The target is a metal-binding protein from Pseudomonadota. Its site spans helices, strands and loops, with aromatic side chains lying among polar and charged ones.

Target sequence: MGIFFESYQAKVCCLCGSGESLTGEHKIKASALRKIFGKDRMVIGNFDGESIVRPAQGPKSEAFHFTARMCSTCNGARTQAADREFDRFHALVSARLLKGEDPSSVFDLPQYEIGSEAYLNVFRYFSKLLCCHVAESSGPRPLDVSRFAIGAVDRNVVWLRIDADPTYQDFREAHGEHKYAAHGGLIVPVDSTTRRPTSFISSISLGAVRYRFWTNLLPISGEALRWFHRAFWDKCQAAHKDAVENPLSDKQKRRLGV

The binder is a 126-residue nanobody, which starts as: QVQLVESGGGLVQAGGSLRLSCAASGRITINYAMGWFRQAPGKEREIVGAIEIINGDTYYADSVRGRVTISRDYAQNTVYLQMNSLKPEDTAVYYCAAMEIPPGGEYVEPENYEYWGQGTQVTVSS

Structure prediction before any mutation:
Amino acid sequence: MGIFFESYQAKVCCLCGSGESLTGEHKIKASALRKIFGKDRMVIGNFDGESIVRPAQGPKSEAFHFTARMCSTCNGARTQAADREFDRFHALVSARLLKGEDPSSVFDLPQYEIGSEAYLNVFRYFSKLLCCHVAESSGPRPLDVSRFAIGAVDRNVVWLRIDADPTYQDFREAHGEHKYAAHGGLIVPVDSTTRRPTSFISSISLGAVRYRFWTNLLPISGEALRWFHRAFWDKCQAAHKDAVENPLSDKQKRRLGV
Amino acid sequence: QVQLVESGGGLVQAGGSLRLSCAASGRITINYAMGWFRQAPGKEREIVGAIEIINGDTYYADSVRGRVTISRDYAQNTVYLQMNSLKPEDTAVYYCAAMEIPPGGEYVEPENYEYWGQGTQVTVSS
Repeated sequence: MGIFFESYQAKVCCLCGSGESLTGEHKIKASALRKIFGKDRMVIGNFDGESIVRPAQGPKSEAFHFTARMCSTCNGARTQAADREFDRFHALVSARLLKGEDPSSVFDLPQYEIGSEAYLNVFRYFSKLLCCHVAESSGPRPLDVSRFAIGAVDRNVVWLRIDADPTYQDFREAHGEHKYAAHGGLIVPVDSTTRRPTSFISSISLGAVRYRFWTNLLPISGEALRWFHRAFWDKCQAAHKDAVENPLSDKQKRRLGV
Repeated sequence: QVQLVESGGGLVQAGGSLRLSCAASGRITINYAMGWFRQAPGKEREIVGAIEIINGDTYYADSVRGRVTISRDYAQNTVYLQMNSLKPEDTAVYYCAAMEIPPGGEYVEPENYEYWGQGTQVTVSS
């Protein structure tokens, strides 16, 4: 039953499980932040619904780092192409949003033909982030996502939705011309009847652009968490119980797209 | 809006083959699944198979597994259903359908599909 997940501990790489040469990873790429903010003051938010927007020192601020670790090989050669592709991808998405176009039309470009290396690298980037979010939440490494993220296989299992961040206008009204970035952490919905986790969901926002990305769990994969990763299963159940007892506000729902 | 047009149906002898086509107009984004469904007289509409646009992965119902193949022509925005070793029980109206897949979403149920073609008749003679 280890064919869906591998147990995770903070002393190993969240993509491959190696314990060697561990490094940190960014929730939002430093290069993307530099392109948006330059030398301007930065502020950050998060998706907790009760966010306190606070100044950040710059793109390398601790607020943009995962506590989960990656080995230097996974943070370098295995994912470097995906990181570079995200920079190009985000620029193209941003231009479309600014023109009032559907930002998902970026995938109409010939370079992003489904199955092309550039196309796969866009999804490898989000797959990497998703694995890091799962690890940061003490979840087990999802093997189909992590193997794709590092280029061990070319089968993508991560979905992507691109839209305008609904809180961005509120941010501009509250803070003037300051630049905006945010991350969503990990959301794990559970089935109301069986209580099994059904997906891993996260998001990032850069300026007005929101990226929501997720993987859907097969029923047997969700049940495997109960049998072989009970601590994480229990964490998902506690989060679900809290969500039922303390429903999201309208602001939180808008921010999360629910 | 998305419009779907099926073609390729007809009469075929048992053991024969047919290739159905579904031409899509309008915007099918990467978050879509394209499904083939069928409905025999007096029966409920059921999934034959589906393809996830984002990765090209396919799903097939057990009743047709090994006898059908779904493929996509990205340049022509067309999805195909290749059916082989046809049986009289495969006689039905075949529908192409499309849905956006949400987190936790499932694409085997017809009620989850947003867009439908008008259908094409497949008749398999014994």

All structures and binding outcomes here come from computed models of the complex, not from measurements. Numbering runs sequentially along each chain, without an antibody scheme. Every change is in the binder, whose recognition loops are CDR1, CDR2 and CDR3.

## Round 1: CDR3

Binder P102 grazes target W214 and N216, G104 hydrogen-bonds through its backbone to target N216, and N112 has no steady partner. Does P102G+G104A+N112D tend to improve or spoil binding?

It tends to improve predicted binding, and becomes the running best. G102 now makes backbone hydrogen bonds to target W214 and N216, while A104 keeps its bond and D112 stays free. Glycine may help because it has the flexibility and backbone NH that proline lacks, though no change is tested alone.

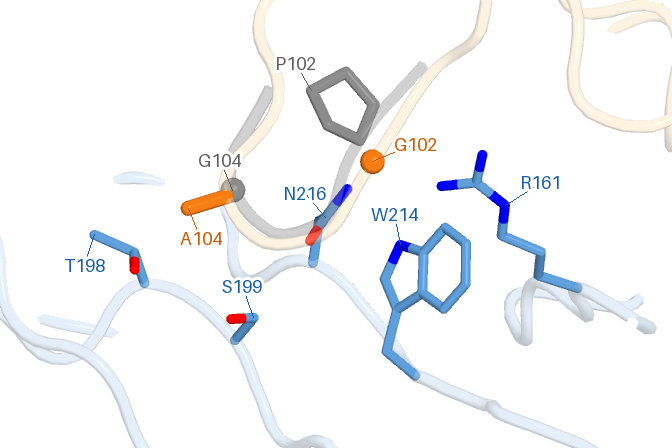
P102G+G104A near target W214 and N216, with old side chains gray, new ones orange and target residues blue. Here and below, any dashes link polar atoms that lie close in one sampled model; the text follows the consensus of the predictions, so the two can differ.

## Round 2: CDR2 and CDR3

Binder I54 rests against target F123 and W159, with a backbone bond to Y119, and A104 bonds to target N216. Hypothetically, would I54Y+A104H make binding worse or better?

Far worse, by prediction. Both backbone bonds survive and H104 reaches target T198, but Y54 leaves F123 to lie along target residues N156 to W159. The added contacts may not make up for losing that hydrophobic fit.

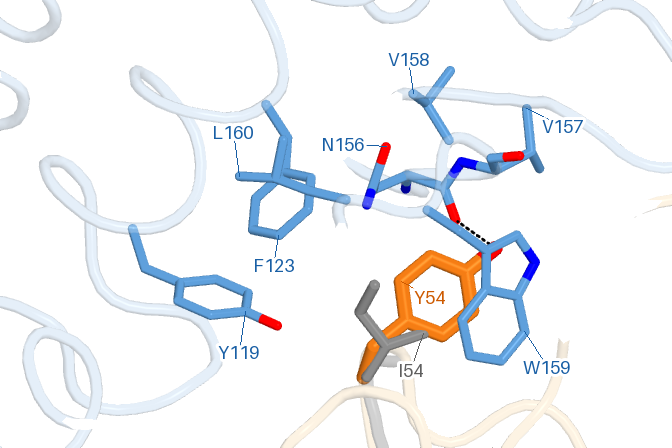
I54Y among target Y119, F123, N156 and W159.

## Round 3: Positions 52, 53 and 103

Binder E52 lies against target W159, I53 brushes target I114, and P103 nestles against target I201 and W214. Would E52N+I53N+P103L hurt the binder's grip?

Yes, it is expected to weaken binding greatly. The model finds no reliable placement for the binder, so new contacts cannot be read. Losing proline's compact ring is one possible cause.

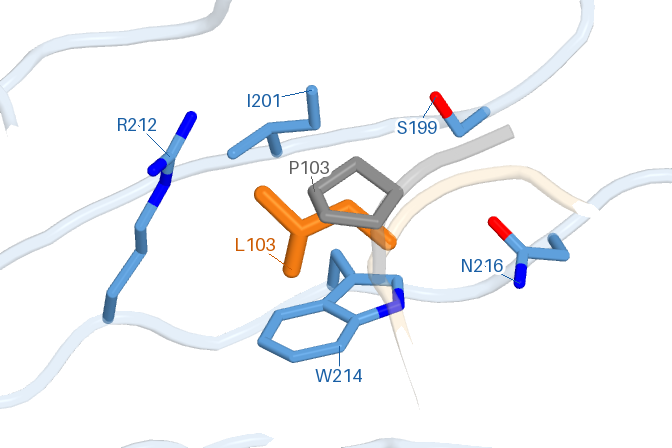
P103L overlaid on the earlier design's pose, near target I201 and W214.

## Round 4: CDR1 and CDR2

Binder A33 has no lasting contact, while I54 touches target Y119, F123 and W159. Is A33V+I54L likely to improve binding or spoil it?

The models say it improves, and both changes carry forward. V33 just reaches target W159, and L54 keeps isoleucine's partners. A subtly better fit around the tryptophan is plausible, but the contacts reveal little.

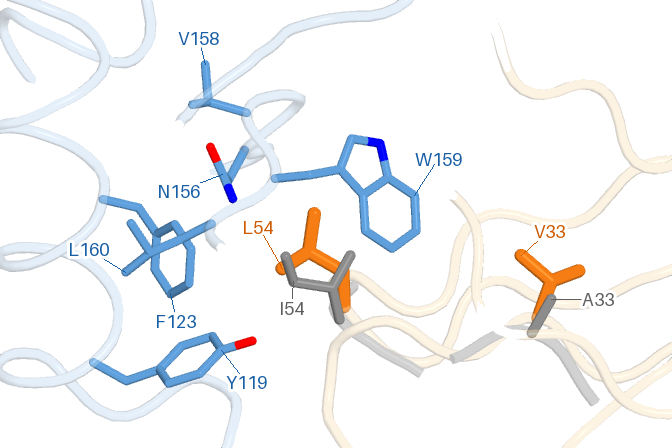
A33V+I54L with target Y119, F123 and W159.

## Round 5: Positions 52, 105 and 108

Binder E52 leans on target W159, G105 skims target N216, and V108 touches nothing steadily. Would E52P+G105D+V108Y make this a worse binder or a better one?

Better, as modelled, making this the running best. P52 still meets target W159, D105 gains a backbone bond to target N216, and Y108 grazes target L218. Replacing a charge beside the tryptophan with a nonpolar ring may help, as may the added bond.

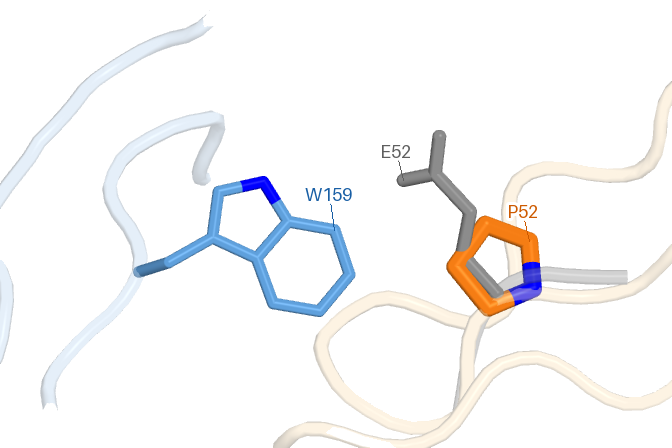
E52P beside target W159.

## Round 6: Three isoleucines

Binder I30 sits against target F107 and F123, I53 brushes target I114, and I101 meets target W159. Would I30L+I53S+I101V loosen the binder's hold?

Yes, predicted binding weakens. L30 and V101 keep the same partners, and S53 lightly touches target I114 and Y119. Unchanged L54, however, trades target F123 for N156, V157 and V158, suggesting that modest changes can disturb a neighbor's packing.

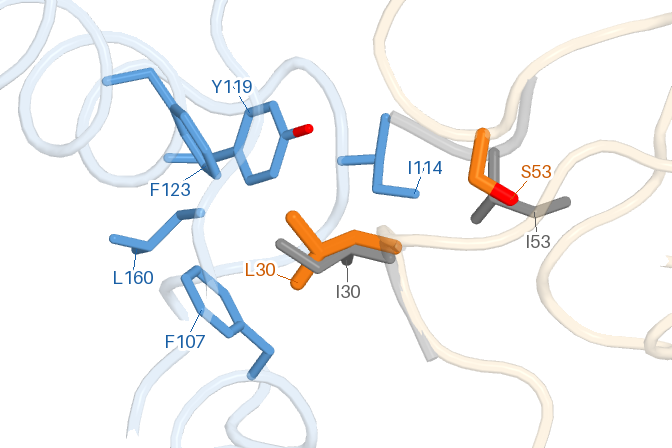
I30L+I53S near target F107, I114, Y119 and F123.

## Round 7: Two acids

Binder I30 contacts target F107 and F123, and A104 has its backbone bond to target N216. Does I30E+A104D tend to help or spoil binding?

It spoils computed binding badly. D104 keeps its bond and adds one to target T198, but E30 retains only target F107. A carboxylate probably pays heavily for shedding water beside these aromatic rings, and D104 may bear a similar cost.

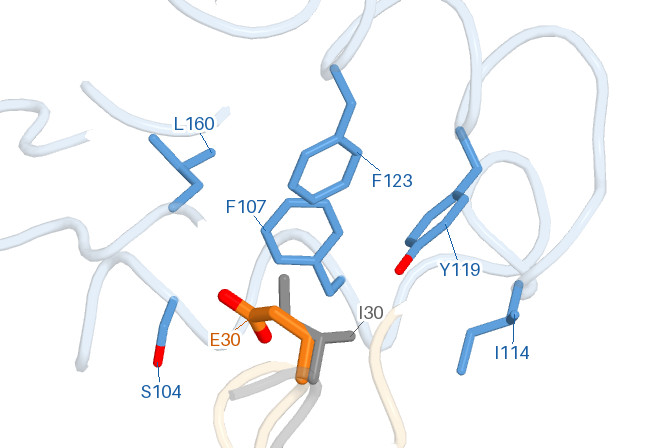
I30E near target F107 and F123.

## Round 8: CDR1 and CDR3

Binder T29 is in faint contact with target S104, while P103 fits against target I201 and W214. Suppose we try T29I+P103L: is binding worse or better?

Much worse in the prediction, with no trustworthy arrangement of the complex. P103L has now accompanied this result twice, which casts suspicion on it without isolating it.

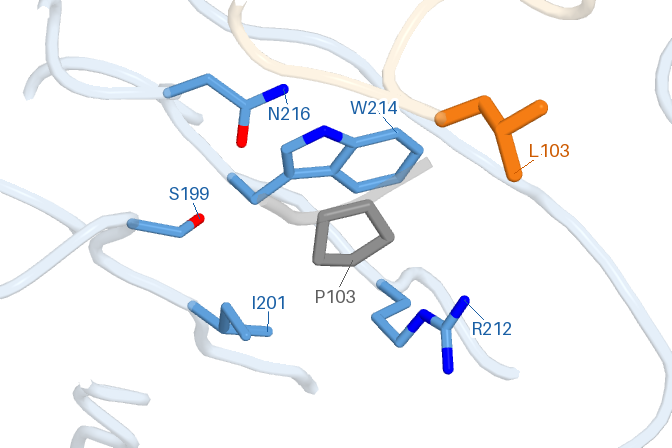
P103L superimposed on the earlier design's pose, beside target I201, W214 and N216.

## Round 9: Positions 54, 105 and 108

Binder L54 lies against target F123 and W159, D105 bonds to target N216, and Y108 skims target L218. Would L54E+D105T+Y108L hurt the grip?

Yes, modelled binding falls sharply. E54 hydrogen-bonds to target Y119 and N156 and keeps W159, but leaves F123. T105 loses the backbone bond, and L108 has no steady contact. New polar bonds seem a poor exchange for what is lost.

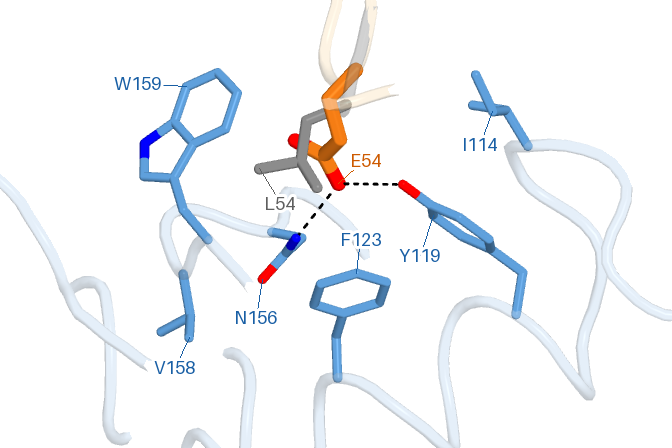
L54E among target Y119, F123, N156 and W159.

## Round 10: All three loops

Binder I30 and L54 share target F123, while D105 bonds to target N216. Should we expect I30V+L54Y+D105Y to improve or spoil binding?

It is predicted to spoil it severely. Neither V30 nor Y54 holds target F123, Y105 only grazes target N216, and G102 loses its bond to target W214. Both the hydrophobic patch and the CDR3 bonds appear to suffer.

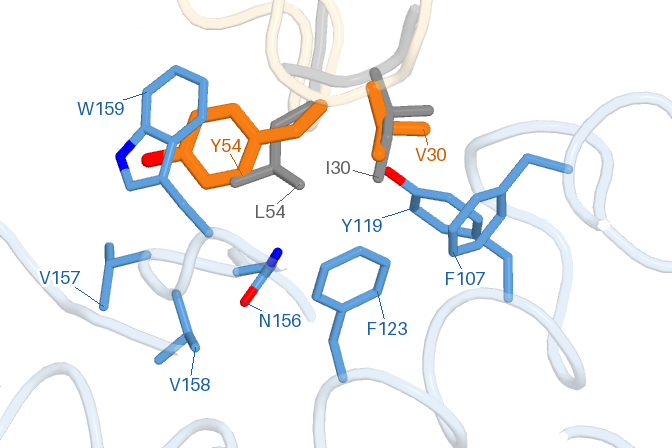
I30V+L54Y with target F107, Y119, F123 and W159.

## Round 11: Positions 52, 57 and 108

Binder P52 touches target W159, D57 forms a salt bridge with target R155, and Y108 brushes target L218. Would P52Y+D57G+Y108I leave binding worse or better?

Far worse, as computed. Y52 still meets target W159, but G57 gives up the bridge and I108 loses touch. Backbone bonds from G102 to target W214 and D105 to target N216 also vanish, perhaps because the bulky tyrosine displaces CDR3.

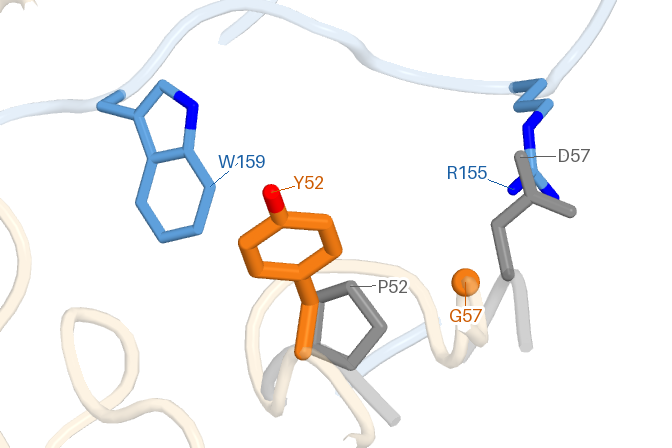
P52Y+D57G beside target R155 and W159.

## Round 12: Positions 54, 57 and 103

Binder L54 contacts target F123 and W159, D57 pairs with target R155, and P103 meets target I201 and W214. Would L54I+D57K+P103A weaken the hold?

Yes, predicted binding drops steeply, and no dependable pose emerges. Isoleucine at 54 was tolerated earlier, so likelier causes are the loss of P103 or repulsion between K57 and target R155.

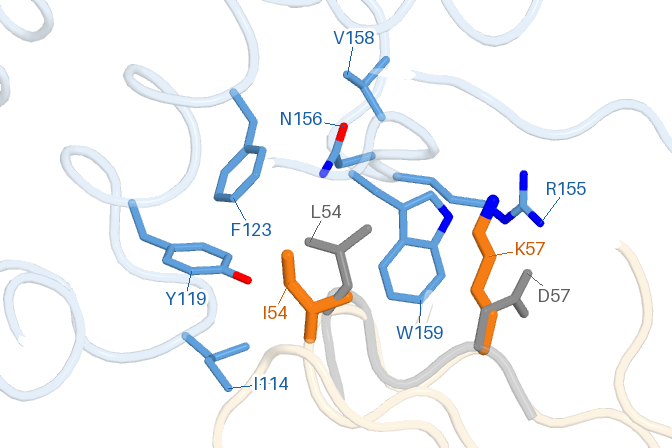
L54I+D57K laid onto the earlier design's pose, near target F123, R155 and W159.

## Round 13: Positions 54, 55 and 101

Binder L54 and I101 both rest on target W159, and N55 hydrogen-bonds to the backbone of target N156. Does L54E+N55L+I101Y tend to improve or impair binding?

It greatly impairs modelled binding. E54 keeps target F123 this time, and Y101 adds bonds to target R161 and N216. But L55 swaps its hydrogen bond for packing, and G102 loses its bond to target W214. Those losses, or a charge among aromatic rings, may outweigh the gains.

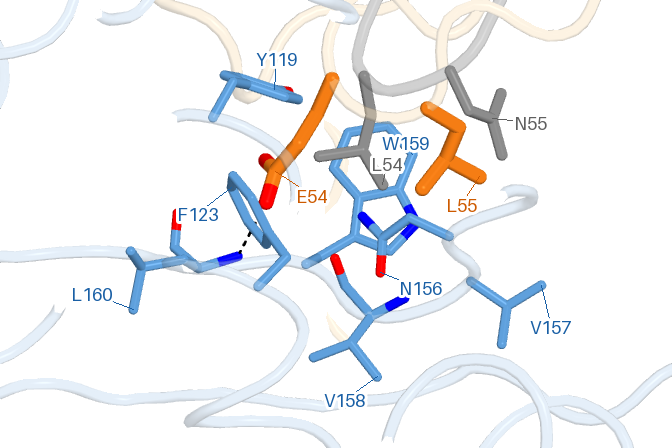
L54E+N55L near target F123, N156 and W159.

## Round 14: Positions 31 and 57

Binder N31 hydrogen-bonds to the backbone of target L160, and D57 bridges to target R155. Hypothetically, is N31T+D57F worse or better at binding?

Neither: the prediction is about the same, and the running best stays. T31 only brushes target W159 and L160, while F57 lies against target R155. An aromatic ring against arginine may compensate for the salt bridge.

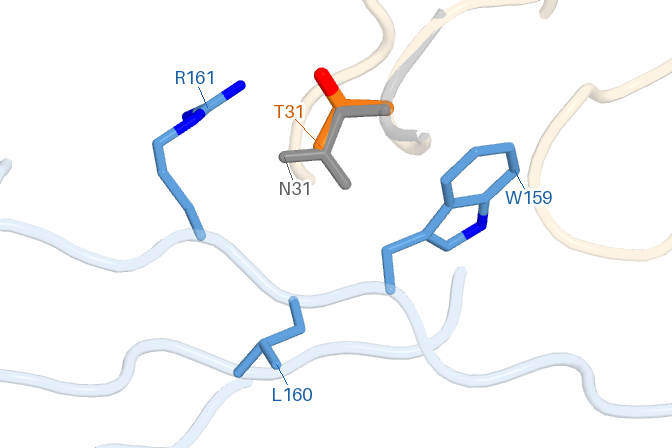
N31T near target W159, L160 and R161.

## Round 15: Two amides

Binder N55 bonds to the backbone of target N156, and I101 presses on target W159. Would N55Q+I101N hurt the binder's grip?

Yes, it is expected to weaken it greatly. Q55 loses the bond, and N101 leaves target W159 for R161 and W214. The pose shifts, taking both I30 and L54 off target F123. The original pair may help keep the binder aligned.

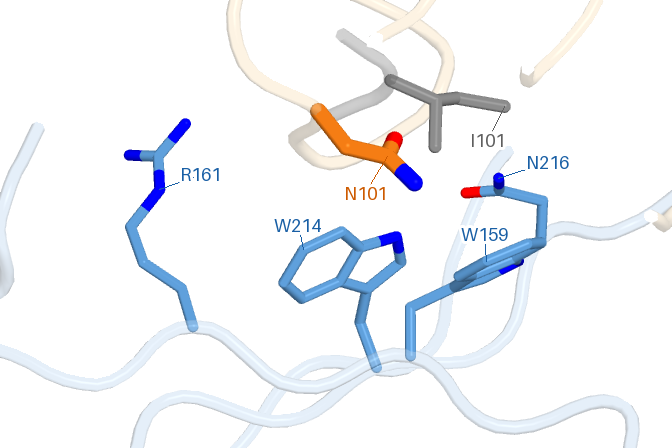
I101N among target W159, R161, W214 and N216.

## What the target wants

The best design comes from round 5 and is predicted to bind far better than the start, with a confidently modelled interface. It carries A33V+E52P+I54L+P102G+G104A+G105D+V108Y+N112D.

Final sequence: QVQLVESGGGLVQAGGSLRLSCAASGRITINYVMGWFRQAPGKEREIVGAIPILNGDTYYADSVRGRVTISRDYAQNTVYLQMNSLKPEDTAVYYCAAMEIGPADEYYEPEDYEYWGQGTQVTVSS

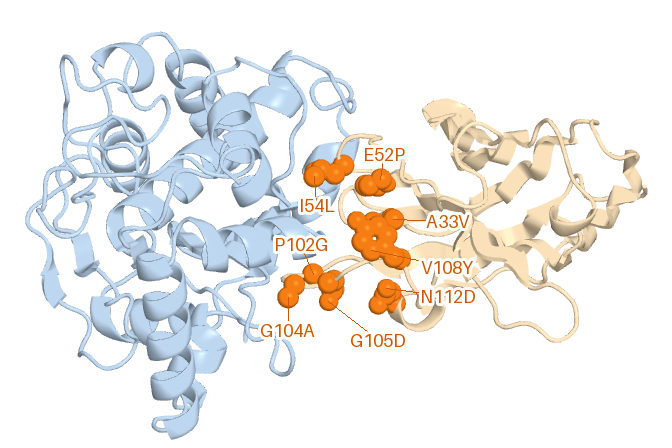
The final complex, with the target pale blue, the binder pale orange and side chains that differ from the start as orange spheres.

The predictions favor moderately sized nonpolar side chains on the target's aromatic patch: binder I30 against target F107 and F123, L54 against target F123 and W159, and P52 and I101 against target W159. In CDR3, they favor P103 against target I201 and W214, flanked by compact G102, A104 and D105, whose backbones bond to target N216 and, for G102, W214.

Polar contacts complete the modelled interface. Binder R27 pairs with target D102 and D108, and E106 with target R196, though neither is varied. The short amide of binder N55 seems worth keeping, whereas N31 and D57 tolerate joint replacement by threonine and phenylalanine.

Because changes come in groups, individual warnings remain inferences. The predictions disfavor replacing binder P103, putting acids at 30 or 54, adding bulky rings at 52, 54, 101, 104 or 105, and facing target R155 with a positive charge. They favor preserving the hydrophobic fit and the CDR3 backbone bonds together over adding contacts at their expense.